# Substitutions in a minibinder against a DUF4259 domain

The target comes from a DUF4259 domain-containing protein of a Flavobacteriales bacterium.

Target sequence: MGAWGTGIFDDDTAYDVLLSLSLADPLEQIEEWFANVADVDHLEYTDGQCVLVSGAVIDAALNGTEYPCDDAETLAEVVTAVKHADPTRLRPVAVMHLERILGDSSELRELWEENEALFAEWEAGIEALIHRLR

Starting minibinder, 71 residues: SAAIRRYREKLLRELREYIARFIEATRELKKAKKSKGKGRARRIRSLKQEIKRTASIIVLLIEALEKLDRQ

The predicted pose of the binder on its target:
Amino acid sequence: MGAWGTGIFDDDTAYDVLLSLSLADPLEQIEEWFANVADVDHLEYTDGQCVLVSGAVIDAALNGTEYPCDDAETLAEVVTAVKHADPTRLRPVAVMHLERILGDSSELRELWEENEALFAEWEAGIEALIHRLR
Amino acid sequence: SAAIRRYREKLLRELREYIARFIEATRELKKAKKSKGKGRARRIRSLKQEIKRTASIIVLLIEALEKLDRQ
């Protein structure tokens, strides 16, 4: 599974994660993923994608941030549901796990570090997301 | 109703796709375990994650279909 850009929805796994949210109660699913990753030291690729998509959805719900996405209808439905459930209390935990994605124990960072041309752009995108959620 | 039938068809289509992905990832994992070379460990890890992810979504799709059929 690979990425074709630095955006959050430029990765096949991100669409798997988005579908999962649409089939569940999205805020409850996000809370479960955050709880699950709190128990591990090393964020595997899928864990990272769950955290990234969750953070983006929270950011879109709270701040109105637009995320380019090939499945805009599903994204809009998920964001609406999360907004109605009010994700405000999840901001601190989302920031904490997003920071872990940029840290030394993240498979997603390990993979992006190998892409010298795009690493800084990828990193800056996540830093901006973190900033909006603080 | 027509809306319910369309949604059910969508869920079945997704289910078929995810089952196919799960089966293919399982086959690829067997091949990767027998392979040698650079990137083997990363490929095995990636395939295991794909298998876990597709299996989880298959369960969610089955649960959604069961809920729809009970209505």

The target site includes a helical stretch bearing Thr13, Asp16, Leu19, Ser20 and Leu23, a polar patch from Glu44 to Thr46, and an acidic surface where Glu107 and Glu114 flank Leu111. Two binder helices face it. Structures and binding outcomes alike are computed rather than measured, and may be mistaken. Each variant is made from and compared with the current lead, and residues belong to the binder unless assigned to the target.

## The polar and nonpolar contacts of helix 2

The first variant combines R21I, Q49S and E50S. Arg21 on helix 1 forms a salt bridge with target Asp16; on helix 2, Glu50 lies near that same acid and Gln49 hydrogen-bonds to target Thr46. The variant is predicted to bind less well than the start. Ser49 only grazes target Thr46, and the other two lack steady contacts. The lost bonds probably outweigh any relief of charge repulsion.

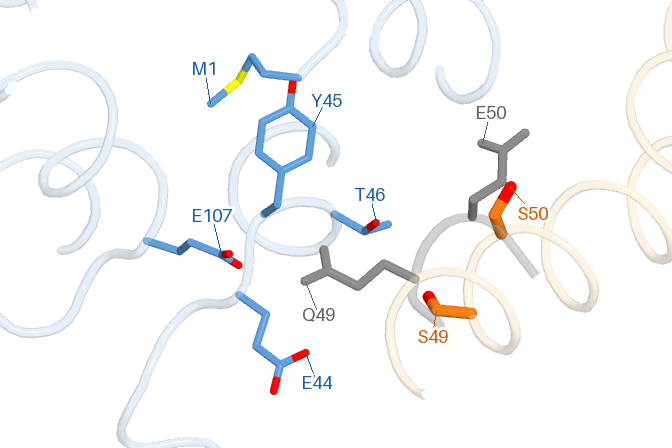
Q49S and E50S near target Glu44, Thr46 and Glu107, with old side chains gray, new ones orange and target residues blue. In every panel, a dashed line is a polar contact in that particular model; some don't hold up in repeat predictions, and the text doesn't count them.

R45H replaces a helix 2 arginine that pairs with target Glu107. The change increases predicted affinity and gives a new lead. His45 hydrogen-bonds to the same glutamate, suggesting that a salt bridge is not essential here.

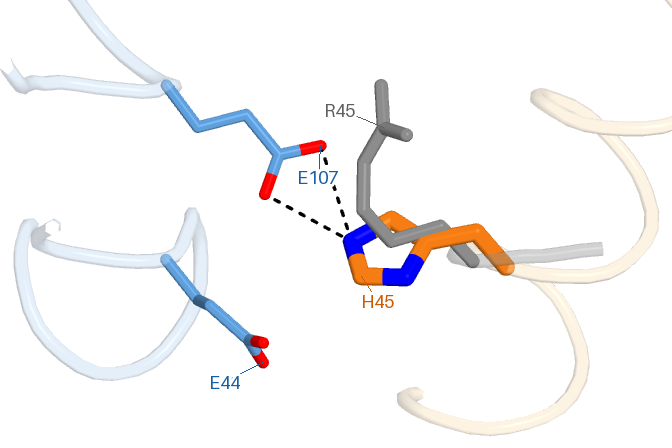
R45H beside target Glu44 and Glu107.

L60W alters a helix 2 leucine resting against target Ser20 and Leu23. The computed verdict is far worse. No reliable binding pose emerges, perhaps because the indole is too bulky for this spot.

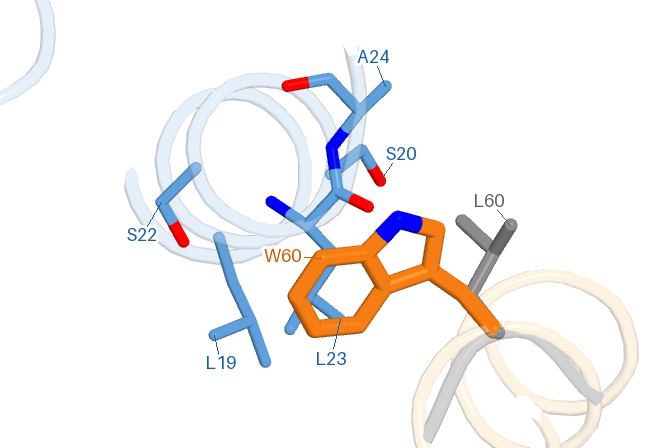
L60W, laid onto the earlier design's pose, near target Leu19, Ser20 and Leu23.

E14L, H45R and A64Q come together. Glu14 on helix 1 lies against target Leu19, His45 bonds to target Glu107, and Ala64 on helix 2 grazes target Leu23. We expect stronger binding, and all three substitutions are carried forward. Leu14 keeps the contact with target Leu19, now joined by Ile57, and Arg45 regains its salt bridge. Gln64 remains peripheral, while Lys10 loses a hydrogen bond to target Thr74. Better nonpolar packing is a plausible cause, though no variant isolates it.

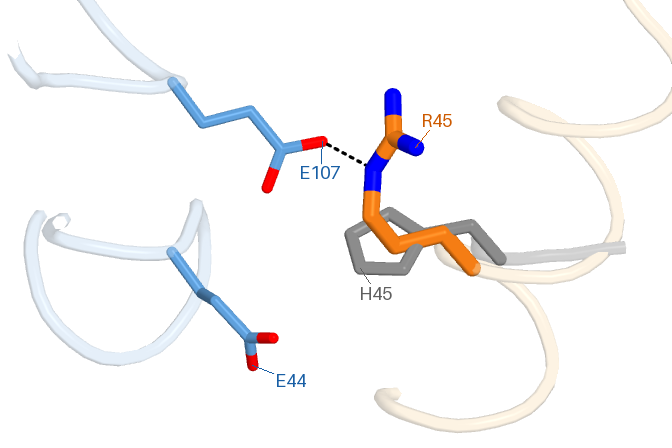
H45R beside target Glu44 and Glu107.

R45K again changes the partner of target Glu107. The modelled grip is looser than before. Lys45 keeps the salt bridge, but Gln49 loses hydrogen bonds to target Glu107 and the backbone of target Thr46. Since histidine also serves here, geometry may matter more than charge.

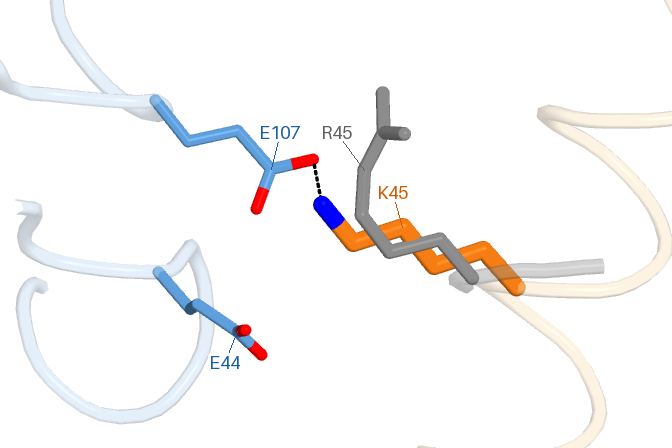
R45K beside target Glu44 and Glu107.

R42K, I57F and L61T span helix 2. Arg42 lies against target Leu111 and pairs with target Glu114, Ile57 covers target Asp16 and Leu19, and Leu61 meets target Leu23. The variant is predicted to be a far worse binder and cannot be placed with confidence. Crowding or lost packing could be responsible, but the effects cannot be separated.

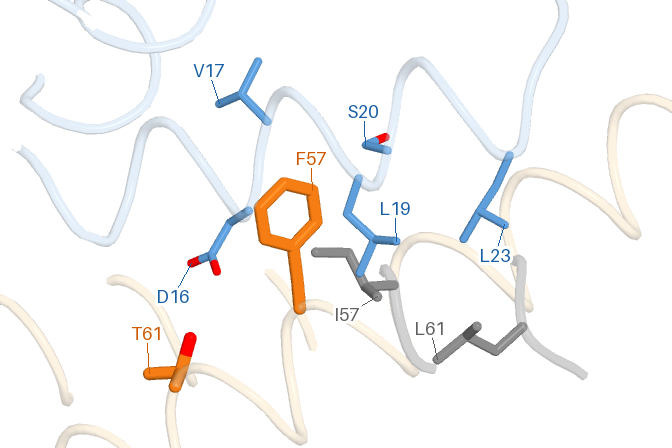
I57F and L61T near target Asp16, Leu19 and Leu23.

## Around target Asp16 and Thr46

The next variant carries L11F, R53K and I57N. Leu11 on helix 1 grazes target Leu23, and Ile57 covers target Asp16 and Leu19. Arg53 on helix 2 pairs with target Asp16 and hydrogen-bonds to target Thr13 and Thr46. Predicted affinity is about unchanged, so the current lead stays. Phe11 rests on target Leu23, Lys53 and Asn57 both bond to target Ser20, and Asn57 also reaches the backbone of target Asp16. Together with added Gln49 contacts, these may offset the lost arginine network.

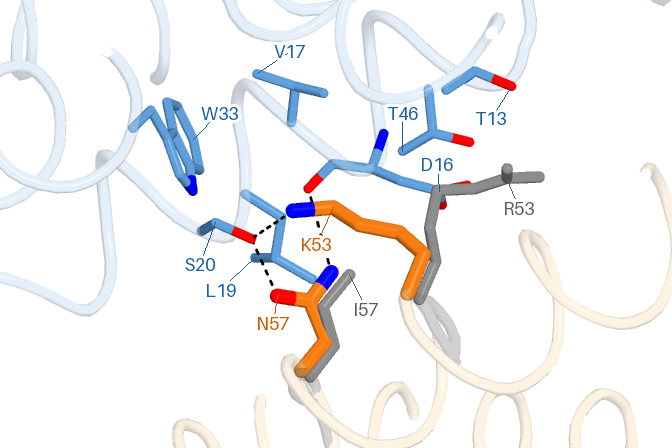
R53K and I57N near target Thr13, Asp16, Ser20 and Thr46.

L14I, R21H and Q49R alter, respectively, the packing against target Leu19, a salt bridge to target Asp16, and hydrogen bonds to target Thr46 and Glu107. The prediction is far worse. Arg49 pairs with target Glu44 and Glu107, but Arg45 loses its bridge, His21 disengages and Ile14 makes only slight contact. The new charge pairs apparently cannot repay these losses.

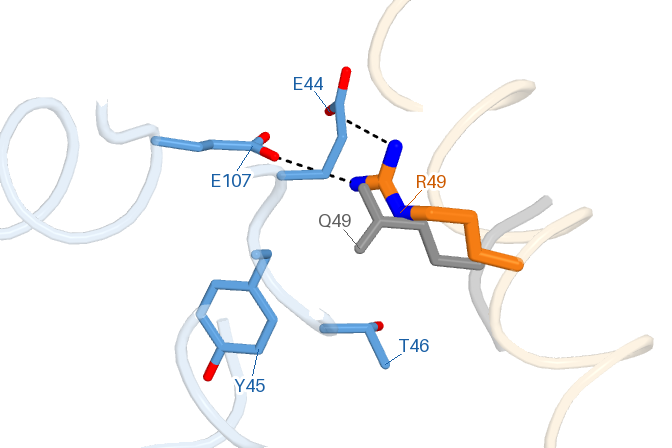
Q49R among target Glu44, Thr46 and Glu107.

Y7T, Y18F and Q49N follow. On helix 1, Tyr7 grazes target Leu23, while Tyr18 bonds to target Asp16 and covers both it and target Leu19; Gln49 links target Thr46 and Glu107. We expect much weaker binding. Phe18 retains only target Leu19, which Leu14 leaves, Thr7 has no steady contact, and the shorter Asn49 makes no hydrogen bonds to the target. Losing polar contacts on both helices is a likely cause.

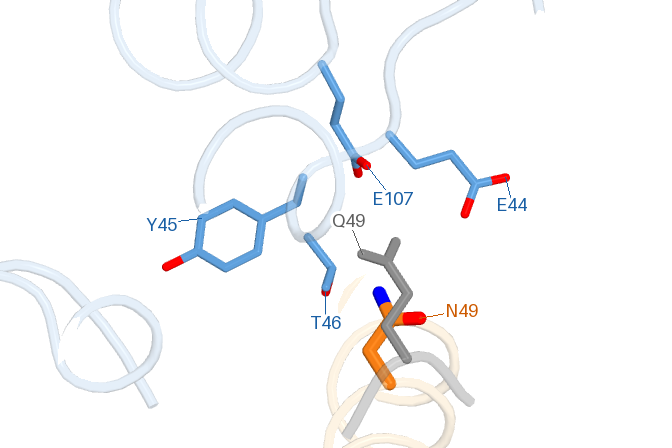
Q49N among target Glu44, Thr46 and Glu107.

I57V trims a side chain lying against target Asp16 and Leu19. The modelled grip is about as tight as before, and the lead keeps isoleucine. Val57 retains target Leu19, suggesting that its packing on the aspartate is dispensable.

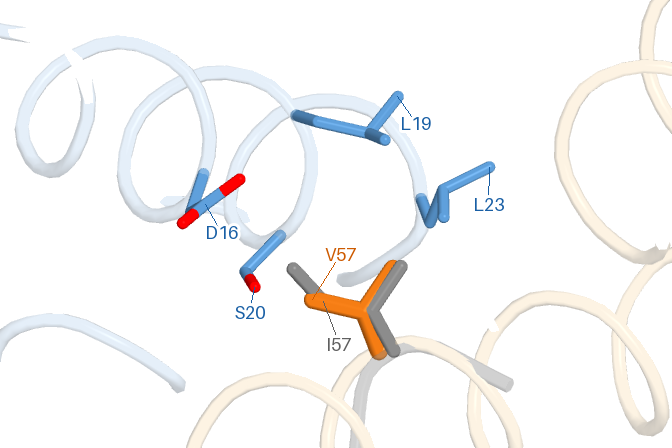
I57V near target Asp16 and Leu19.

## The rim of the interface

E17A, L61F and Q64A change a helix 1 glutamate with no steady contact, a leucine seated on target Leu23, and a glutamine that grazes it. The variant is predicted to be a far worse binder. Phe61 reaches target Leu19 as well as Leu23, while Leu14 and Ile57 lose the former, so the ring may displace its neighbours.

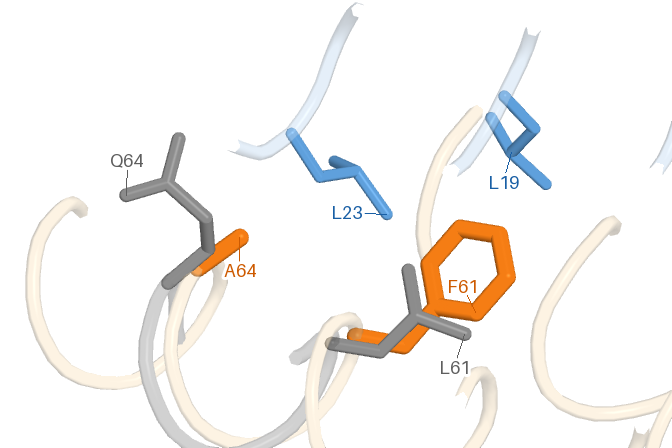
L61F and Q64A beside target Leu19 and Leu23.

Y7E, E17K and K52R replace the tyrosine grazing target Leu23 and two residues without steady contacts. Together they increase predicted affinity, and the variant becomes the current lead. Arg52 on helix 2 forms a salt bridge with target Glu44, Gln49 settles against that glutamate, and Gln64 bonds to the backbone of target Leu23. Arginine's reach may explain the gain, although Glu7 and Lys17, which lack steady contacts, could contribute indirectly.

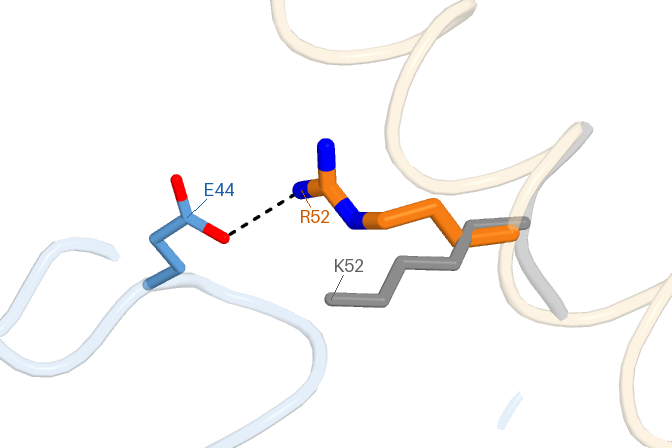
K52R beside target Glu44.

## The salt bridges and their neighbours

R21H, now alone, replaces an arginine paired with target Asp16. The computed verdict is worse. His21 has no steady contact, probably being too short and too seldom charged to hold the aspartate.

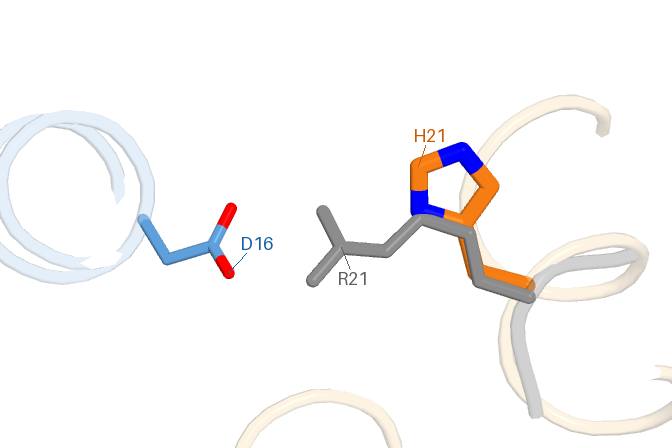
R21H beside target Asp16.

Y18F, R21I and R53Q each alter a polar partner of target Asp16. We expect binding far weaker than the current lead's. Phe18 keeps its packing without the hydrogen bond, Ile21 disengages, and Gln53 merely brushes the target. Covering a carboxylate while removing its polar partners is probably costly.

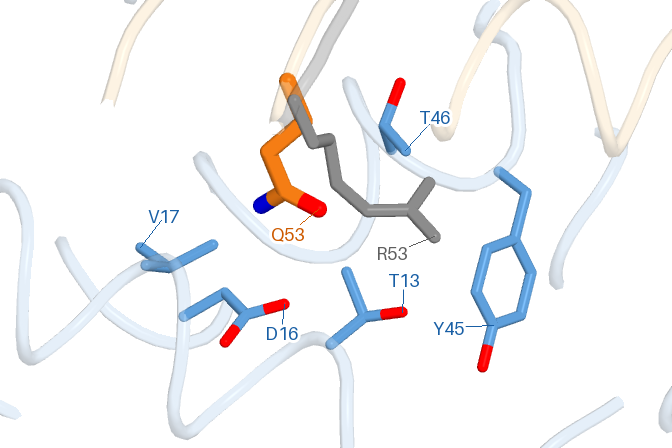
R53Q near target Thr13, Asp16 and Thr46.

R42I, R45Y and L61M change the partners of target Glu114, Glu107 and Leu23, respectively. The modelled grip is far looser, with no dependable pose. Removing positive charges facing the acidic surface may be responsible, but there are no contacts to confirm it.

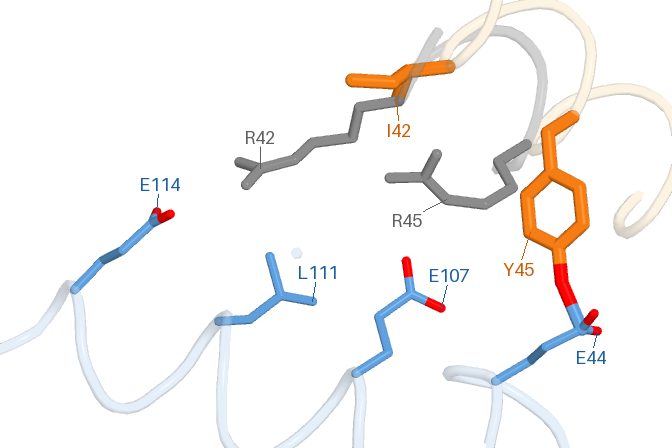
R45Y and R42I near target Glu107, Leu111 and Glu114.

Y18E, R52K and L61K replace residues touching target Asp16, Glu44 and Leu23, respectively. The variant is predicted to be a far worse binder, and its placement is uncertain. Glu18 would plausibly repel the aspartate, while Lys61 would put a charge against a nonpolar surface.

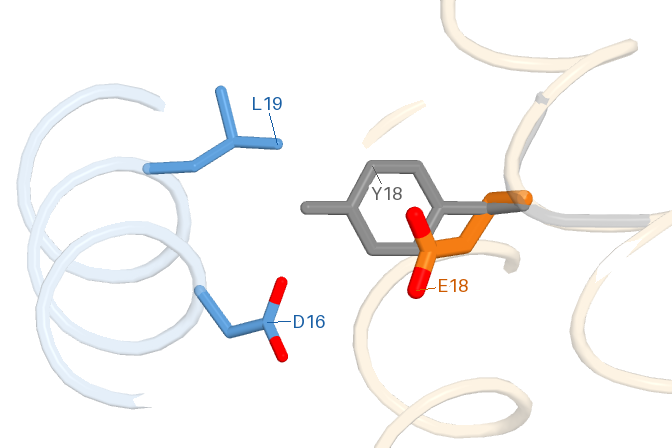
Y18E, laid onto the earlier design's pose, beside target Asp16 and Leu19.

R42N, Q49A and R53F alter the partner of target Glu114 and both residues bonded to target Thr46. They greatly decrease predicted affinity. Asn42 disengages, Ala49 scarcely reaches the target, and Phe53 lies against target Asp16, Val17 and Cys50. Aromatic packing seems a poor exchange for the combined polar losses.

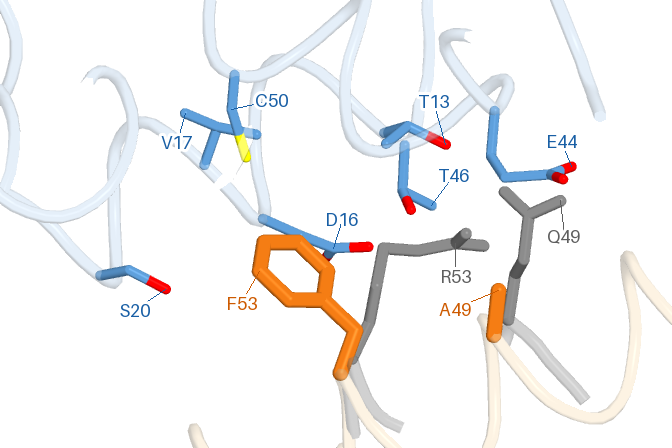
R53F and Q49A near target Asp16, Val17, Thr46 and Cys50.

## What the target favors

The best design carries Y7E, E14L, E17K, K52R and A64Q. It is predicted to bind far better than the start, with a confidently modelled interface.

Final sequence: SAAIRREREKLLRLLRKYIARFIEATRELKKAKKSKGKGRARRIRSLKQEIRRTASIIVLLIEQLEKLDRQ

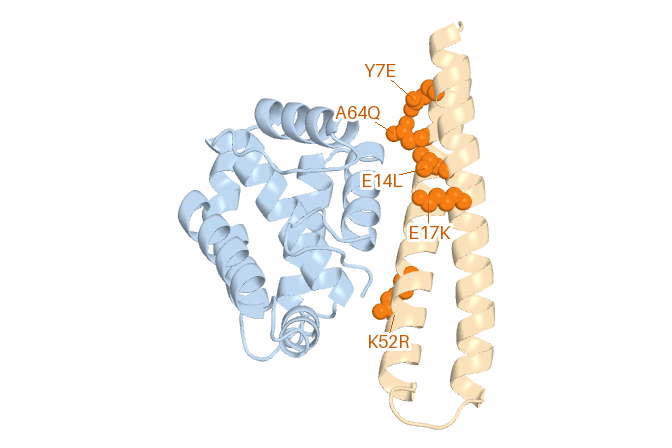
The final complex, with the target pale blue, the binder pale orange and side chains that differ from the start as orange spheres.

The predictions favor long, basic side chains facing the target's acids: Arg21 and Arg53 at target Asp16, Arg52 at target Glu44, and Arg42 at target Glu114. Of these, only Arg21 is tested alone, and lysine at 53 is tolerated alongside other substitutions. Opposite target Glu107, position 45 accepts arginine, does better with histidine in the one direct comparison, and does worse with lysine. Tyr18 and Gln49 supply hydrogen bonds, and every combination that replaces either falls behind.

Over target Leu19 and Leu23, the predictions favor moderately sized aliphatic residues: leucine at 14, 60 and 61, and isoleucine or valine at 57. They disfavor tryptophan at 60 and, on the evidence of combined substitutions, aromatic rings at 57 or 61, a charge at 61, an acid at 18, and stripping the polar partners from target Asp16 and Thr46.